Client: The target is a bacterial hypoxanthine phosphoribosyltransferase.

Its sequence is: MTQLIPMISQEEIKTKVRETGRKISQDYKDKNLVLAGILKGSFIFLSDLTREITIDHEIDLIGVSSYSGTSSTGKITFTKKPDLDLGGKDVLLVEDIVDTGSTLLAIKDYLKSLNPASIKICSLIDKHERRKTDIAVDYACFLLDKGFIVGYGLDYNERYRNLPAIFDLKL

The starting minibinder is: RELTPNERADKAFSDRRIPYLMAIRAFPDILANAKRLGLSDEGKAEVQRLLDEADAGYDRIAEEEFAVSEARR

Folding the sequences together gives this model.
Amino acid sequence: MTQLIPMISQEEIKTKVRETGRKISQDYKDKNLVLAGILKGSFIFLSDLTREITIDHEIDLIGVSSYSGTSSTGKITFTKKPDLDLGGKDVLLVEDIVDTGSTLLAIKDYLKSLNPASIKICSLIDKHERRKTDIAVDYACFLLDKGFIVGYGLDYNERYRNLPAIFDLKL
Amino acid sequence: RELTPNERADKAFSDRRIPYLMAIRAFPDILANAKRLGLSDEGKAEVQRLLDEADAGYDRIAEEEFAVSEARR
Repeated sequence: MTQLIPMISQEEIKTKVRETGRKISQDYKDKNLVLAGILKGSFIFLSDLTREITIDHEIDLIGVSSYSGTSSTGKITFTKKPDLDLGGKDVLLVEDIVDTGSTLLAIKDYLKSLNPASIKICSLIDKHERRKTDIAVDYACFLLDKGFIVGYGLDYNERYRNLPAIFDLKL
Repeated sequence: RELTPNERADKAFSDRRIPYLMAIRAFPDILANAKRLGLSDEGKAEVQRLLDEADAGYDRIAEEEFAVSEARR
């Protein structure tokens, strides 16, 4: 029997996103901020975060997927590349969850070839214990260790993204 | 502006990974279009081998960087 066990309430999310947006606003006040959301999971978080950032900034969206086919690489294939000229920009990658960090490492390496001024990472959720790469999350709203979580953009088989809160999914 | 020691280490690892990433991004498209591009079975196998080497190389450098980072923790 599938169960959705509440983990993080809508109000807790709202509070943390506001706090994070204000921190980013302070840290980037003299910089050329671009928020680069990693599709699809980050879209709700990005939408709320950008409206809590009080400084002028731009938004870009990056779509990635694993390889299809026989290769075991699984790193990234862009389904949507950045639209903006990121040269000289202070890029903040916006992700829903970071566990191993493998996808973000590859995105970060690619973006370095575009000569941004800086690249940092903001995630709604940081599962630090699953990390297998030298990826540091510079802004994390929540630190979680365990659970298979859905809601607020996070999915299981494209389901549950629209839930207003975060749940532990028990199959 | 001068890079900090940590920033120099980051750049050094990233510079080693990027050539592998370029191959990882390019070669699957070549394999997917092998017949249209006129690749022999042997040519396709060689591209697959180079892709596998690039993937392993990228992961090896990422793992080395992670181990260095953990030792500093």

Consultant: All structures and binding effects here are computed predictions, untested by experiment.

Client: With P28F, E65Y and F66Q together, would the binder hold the target more firmly?

Consultant: Pro28, in the binder's first helix, rests against target Tyr67. In its second helix, Glu65 lies against the similarly charged target Asp134, and Phe66 covers target loop residues Arg131, Lys132 and Thr133. The predicted hold is less firm, so the start remains the running best. The mutant has no reliable bound arrangement, and no single substitution can be blamed.

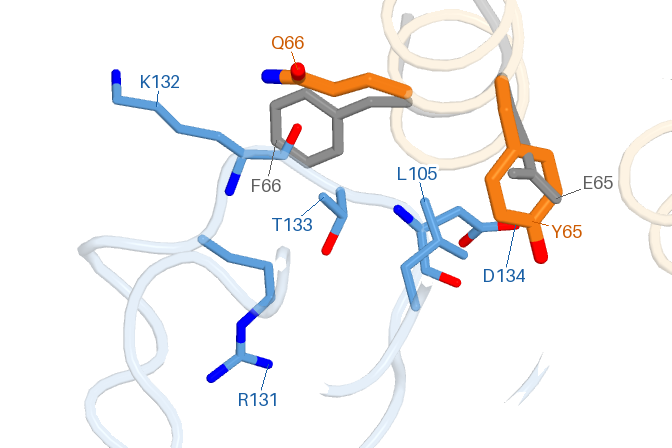
F66Q and E65Y are overlaid on the earlier pose, with old side chains gray, new ones orange, and target residues, including Arg131, Lys132, Thr133 and Asp134, blue. The close-ups each come from a single predicted structure, whose polar contacts are dashed; some don't hold up in repeat predictions, and the text doesn't count them.

Client: What is the expected effect of I61T on binding?

Consultant: Binder Ile61, in the second helix, has no lasting contact with the target. The substitution is expected to diminish binding and is set aside. No dependable placement emerges. Threonine may suit the helix less well, but the contacts don't explain the loss.

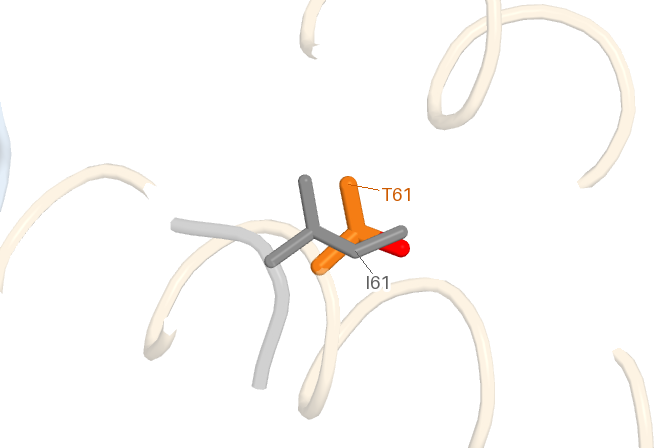
I61T is shown with no target residue near enough to draw.

Client: What happens to affinity when S14N is introduced?

Consultant: Ser14, in the binder's first helix, hydrogen-bonds to Asp109 and Lys112 on a target helix. Predicted affinity falls, so serine stays. How the mutant would sit is uncertain. Asparagine can also form hydrogen bonds, but may be too long for this spacing.

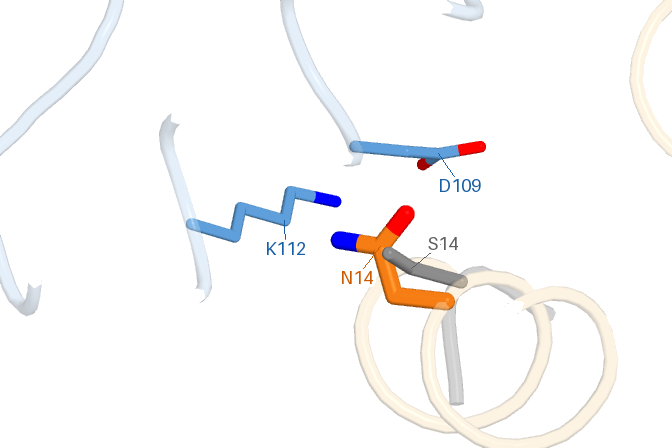
S14N is overlaid on the earlier pose beside target Asp109 and Lys112.

Client: Does combining R17H, I24Q and E65N favour binding or disfavour it?

Consultant: Binder Arg17 forms a salt bridge with target Asp109 and leans on target Leu105. Binder Ile24 meets target Lys75, while binder Glu65 adjoins target Asp134. The combination is predicted to disfavour binding and is dropped. It yields no trustworthy complex. Histidine, shorter and mostly uncharged, would probably lose the salt bridge, though its effect isn't isolated.

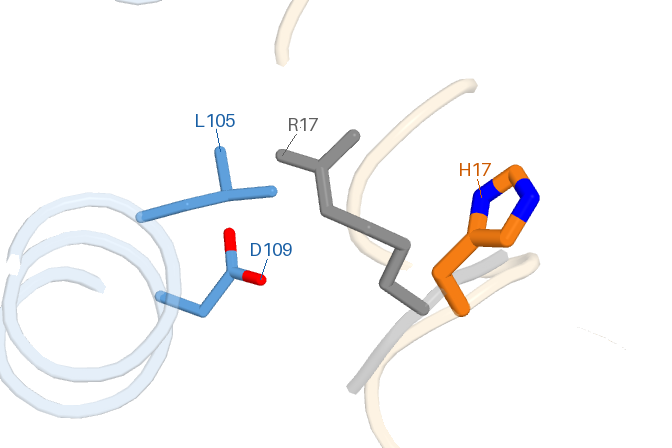
R17H is superimposed on the earlier pose near target Leu105 and Asp109.

Client: Would E65S alone give a firmer hold?

Consultant: Binder Glu65 puts its negative charge beside that of target Asp134. Yes, the modelled hold is firmer, and this mutant becomes the running best. Binder Ser65 only grazes that aspartate, and binder Ser69 loses its hydrogen bond to it. Relief of charge repulsion probably outweighs that loss. Tyrosine and asparagine also remove the charge, but their size or their companion substitutions may mask any benefit.

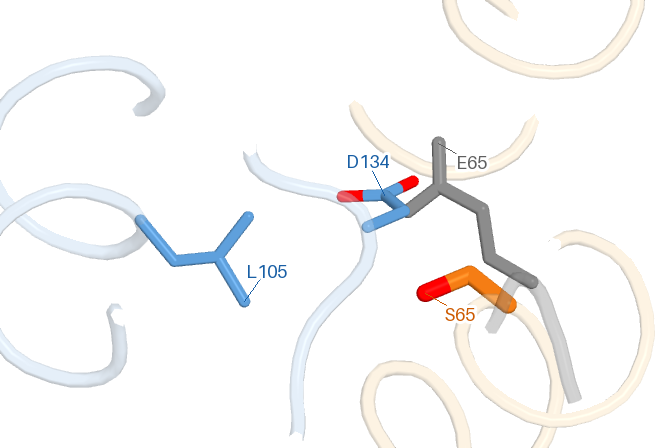
E65S appears with target Leu105 and Asp134.

Client: On that background, what should I expect from S69D?

Consultant: Ser69, near the end of the binder's second helix, still sits against target Asp134. Binding is expected to diminish sharply, so serine is retained. The mutant finds no convincing position on the target. The likely cause is a new negative charge directly facing the target's aspartate.

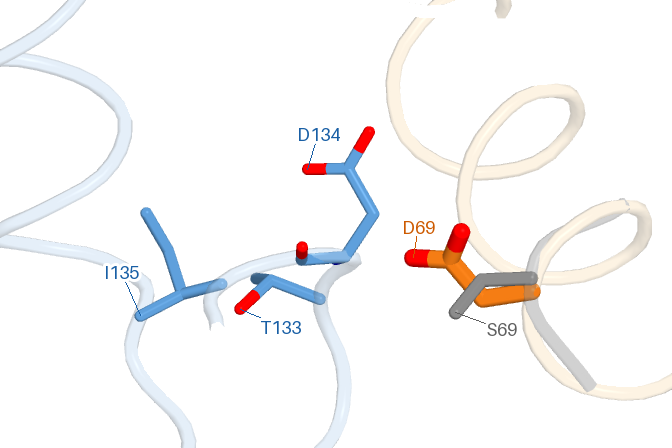
S69D is overlaid on the earlier pose near target Thr133, Asp134 and Ile135.

Client: How does affinity respond to P28Q?

Consultant: In the running best, binder Pro28 only brushes target Thr73. Computed affinity rises, and P28Q is carried forward with E65S. Binder Gln28 makes light contact with target Tyr67, Lys75, Ile76 and Thr77. The gain may come from longer reach, or from replacing proline, which lacks the backbone hydrogen-bond donor that a helix normally uses.

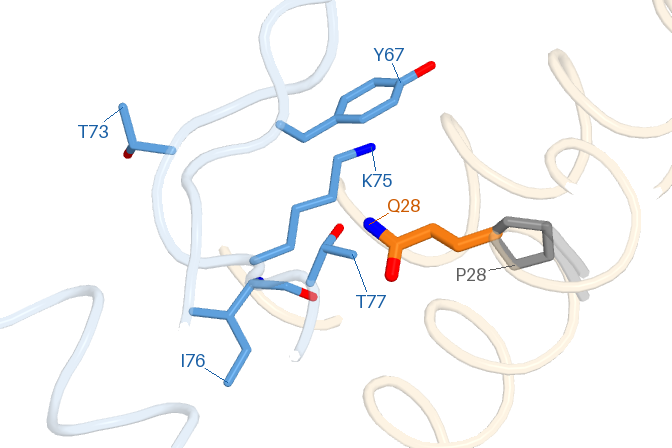
P28Q is shown among target Tyr67, Thr73, Lys75, Ile76 and Thr77.

Client: Is D55I favourable or unfavourable for binding?

Consultant: Asp55, in the binder's second helix, lies against target Lys75. The prediction is unfavourable, so aspartate stays. Binder Ile55 keeps no steady hold on the target, although binder Tyr58 gains a hydrogen bond to the backbone of target Leu105. An acidic side chain probably suits the neighbouring lysine better than a hydrophobic one.

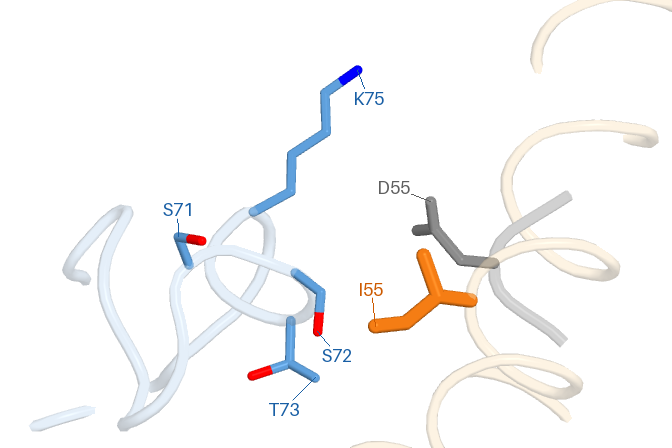
D55I appears with target Ser71, Ser72, Thr73 and Lys75.

Client: Would the binder grip more firmly with I24S, R25F and I61T?

Consultant: Binder Ile24 touches target Lys75, and binder Ile61 has no regular partner. Binder Arg25 lies against target Phe78 and Tyr110, close to the positive target Lys81. Yes, the predicted grip is firmer, and all three join the running best.

Binder Phe25 settles against target strand residues Ile76 and Phe78, and binder Met22 now meets target Tyr110, though binder Arg17 is again near the like charge of target Lys112. Neither Ser24 nor Thr61 of the binder consistently touches the target. Trading a repelled charge for hydrophobic contact is a plausible explanation, but no substitution can be credited separately. I61T, unfavourable alone, may simply be carried along.

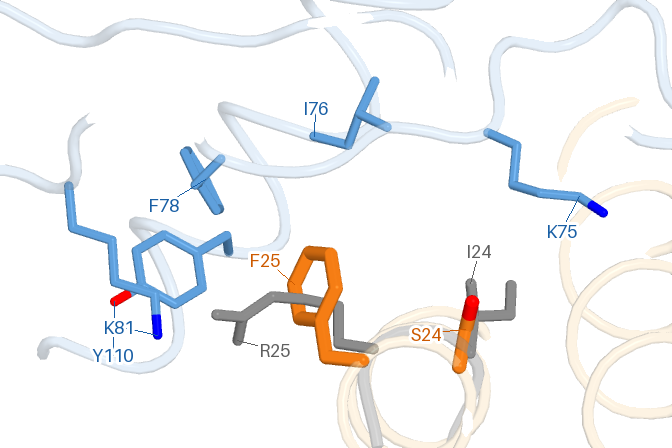
R25F and I24S are shown with target Lys75, Ile76, Phe78, Lys81 and Tyr110.

Client: What effect is L21P expected to have?

Consultant: Leu21, within the binder's first helix, nestles against target Ala106, Asp109 and Tyr110. Binding is expected to diminish greatly, and leucine is kept. No credible bound structure results. Proline probably both distorts the helix and removes a central hydrophobic contact.

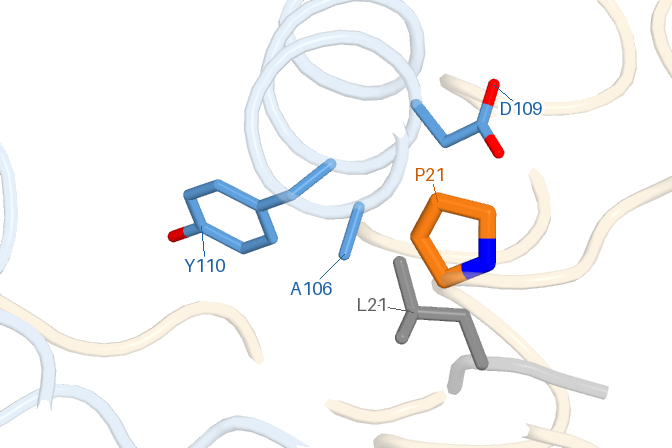
L21P is placed on the earlier pose beside target Ala106, Asp109 and Tyr110.

Client: What happens to affinity with D59E?

Consultant: By this stage, Asp59 in the binder's second helix has no persistent target contact. Predicted affinity holds steady, and the running best is unchanged. Binder Glu59 skims target Ser72 and Thr73. Meanwhile, binder Ser14 loses its hydrogen bond to target Asp109, and binder Tyr58 loses contact with target Leu105. The charge is preserved, and the other shifts may offset each other.

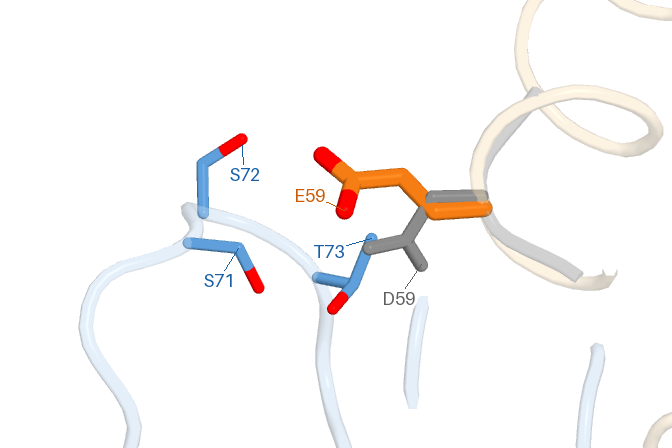
D59E appears near target Ser71, Ser72 and Thr73.

Client: Does L51W favour binding or disfavour it?

Consultant: Leu51, in the binder's second helix, rests on target loop residue Tyr67. The substitution is predicted to disfavour binding strongly and is not kept. The mutant's placement is unresolved, but tryptophan may be too bulky for the space that leucine fills.

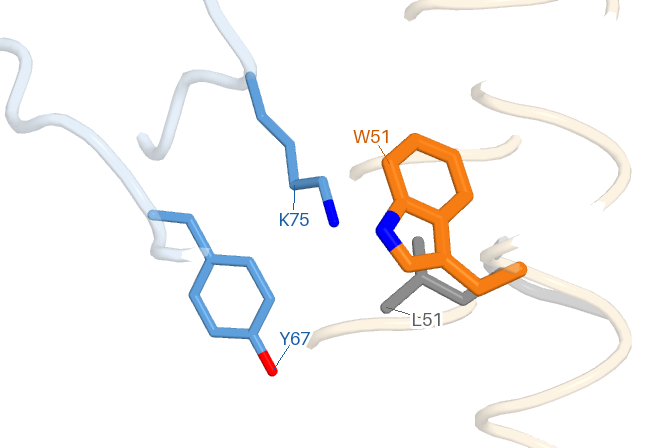
L51W is overlaid on the earlier pose near target Tyr67 and Lys75.

Client: Would Q48E make the binder hold on more firmly?

Consultant: Gln48, in the binder's second helix, makes only glancing contact with target Tyr67. No, the modelled hold is about as firm as before, so glutamine stays. Binder Glu48 has no consistent target partner, which suggests that this peripheral position contributes little.

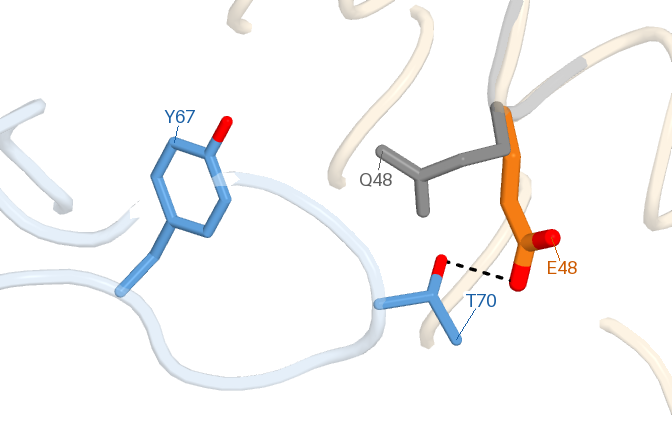
Q48E is shown with target Tyr67 and Thr70.

Client: What is the expected effect of Q28I?

Consultant: In the running best, binder Gln28 now hydrogen-bonds to target Thr77 and the backbone of target Ile76. Essentially no effect on binding is expected, and glutamine remains. Binder Ile28 gives up those bonds and leans on target Tyr67. Hydrophobic contact may compensate, or the earlier gain here may owe more to removing proline than to glutamine itself.

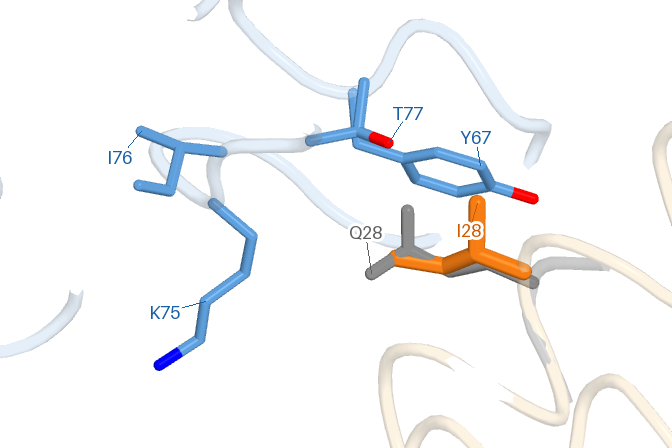
Q28I appears among target Tyr67, Lys75, Ile76 and Thr77.

Client: Where does affinity go when P19R is introduced?

Consultant: Pro19 sits in the binder's first helix without steadily touching the target. Computed affinity stays level, so the substitution is left out. Binder Arg19 finds no partner either, and binder Ser14 loses its hydrogen bond to target Asp109 and its close fit against target Lys112. Removing a helical proline apparently doesn't always help.

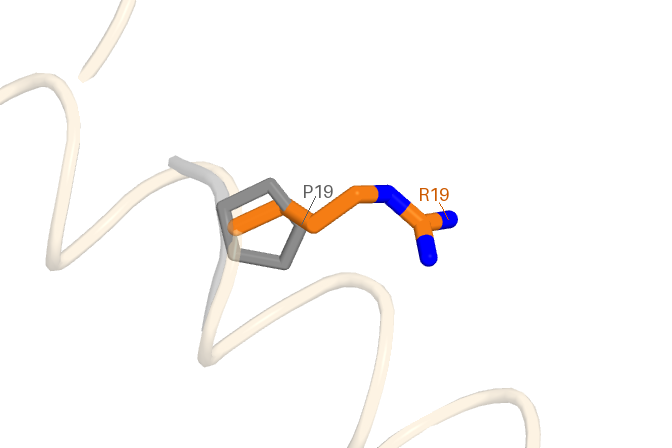
P19R is shown with no target residue within drawing distance.

Client: Do I18M, L21F and Y58E together favour or disfavour binding?

Consultant: All three positions face the same target helix. Binder Ile18 touches target Asp109 and Lys112, and binder Leu21 meets target Ala106, Asp109 and Tyr110. Binder Tyr58 lies against target Leu105 and Asp109, hydrogen-bonding to the latter and to the backbone of target Ala106. The set is predicted to disfavour binding heavily and is discarded.

No reliable complex emerges. Glutamate could be repelled by target Asp109, and phenylalanine could crowd the helix, but their effects can't be separated from each other or from that of methionine.

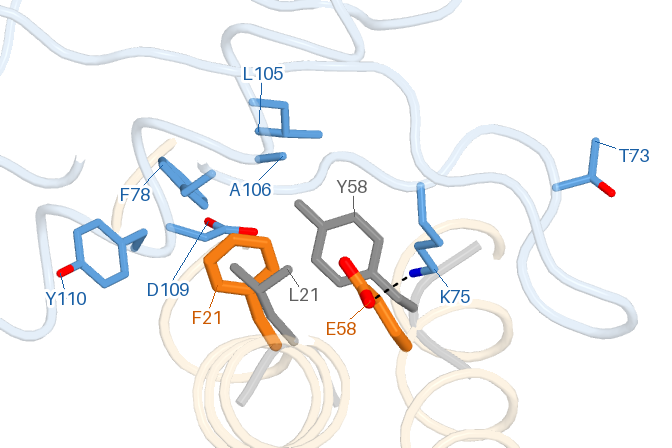
L21F and Y58E are shown with target residues including Leu105, Ala106, Asp109 and Tyr110.

Client: With Q28F, L51Q and F66V, would the hold be firmer?

Consultant: Binder Gln28 hydrogen-bonds to target Ile76 and Thr77, binder Leu51 contacts target Tyr67, and binder Phe66 covers target Lys132 and Thr133. No, the predicted hold is less firm, and the running best stands.

Binder Phe28 rests against target Tyr67 and Thr77 without the hydrogen bonds. Binder Gln51 scarcely reaches that tyrosine, and binder Val66 retains only target Thr133. Binder Asp52 gains a hydrogen bond to target Thr70. The lost contacts probably outweigh the new ones, though each substitution's share is unknown.

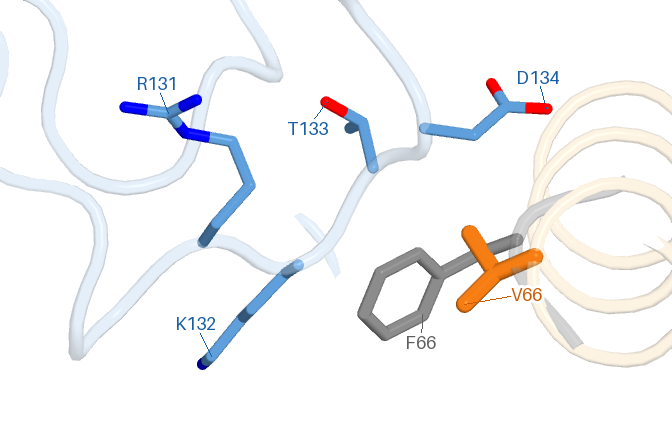
F66V appears beside target Arg131, Lys132, Thr133 and Asp134.

Client: Which design is best overall?

Consultant: It is the one carrying I24S, R25F, P28Q, I61T and E65S. It is predicted to bind far better than the start, with a confidently modelled interface.

Its sequence is: RELTPNERADKAFSDRRIPYLMASFAFQDILANAKRLGLSDEGKAEVQRLLDEADAGYDRTAEESFAVSEARR

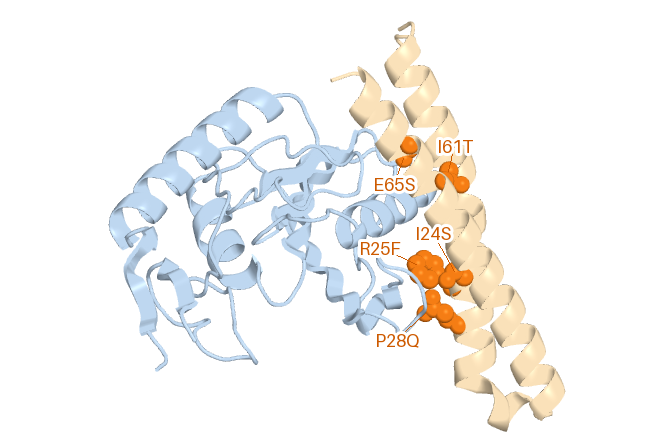
The whole final complex shows the target in pale blue and the binder in pale orange, with side chains that differ from the start as orange spheres.

Client: What does this target want from a binder?

Consultant: Around target Asp109, the predictions favour keeping a closely fitted group of binder residues: small, polar Ser14, positive Arg17, aliphatic Ile18 and Leu21, and Tyr58 with its ring and hydroxyl. Of these, only positions 14 and 21 are varied alone.

Along the target strand from Ile76 to Phe78, they favour a design with hydrophobic phenylalanine at binder position 25, although that evidence comes from a combined mutant. Glutamine or isoleucine serves at binder position 28. Nearby, they prefer medium-sized binder Leu51 against target Tyr67 and acidic binder Asp55 beside target Lys75. At the target loop from Lys132 to Asp134, they favour aromatic binder Phe66 flanked by small, neutral Ser65 and Ser69, with Ser65 hydrogen-bonding to the target's aspartate in the final model.

The predictions argue against negative charge at binder positions 65 and 69, proline at 21, a side chain as bulky as tryptophan at 51, and a hydrophobic replacement such as isoleucine at 55.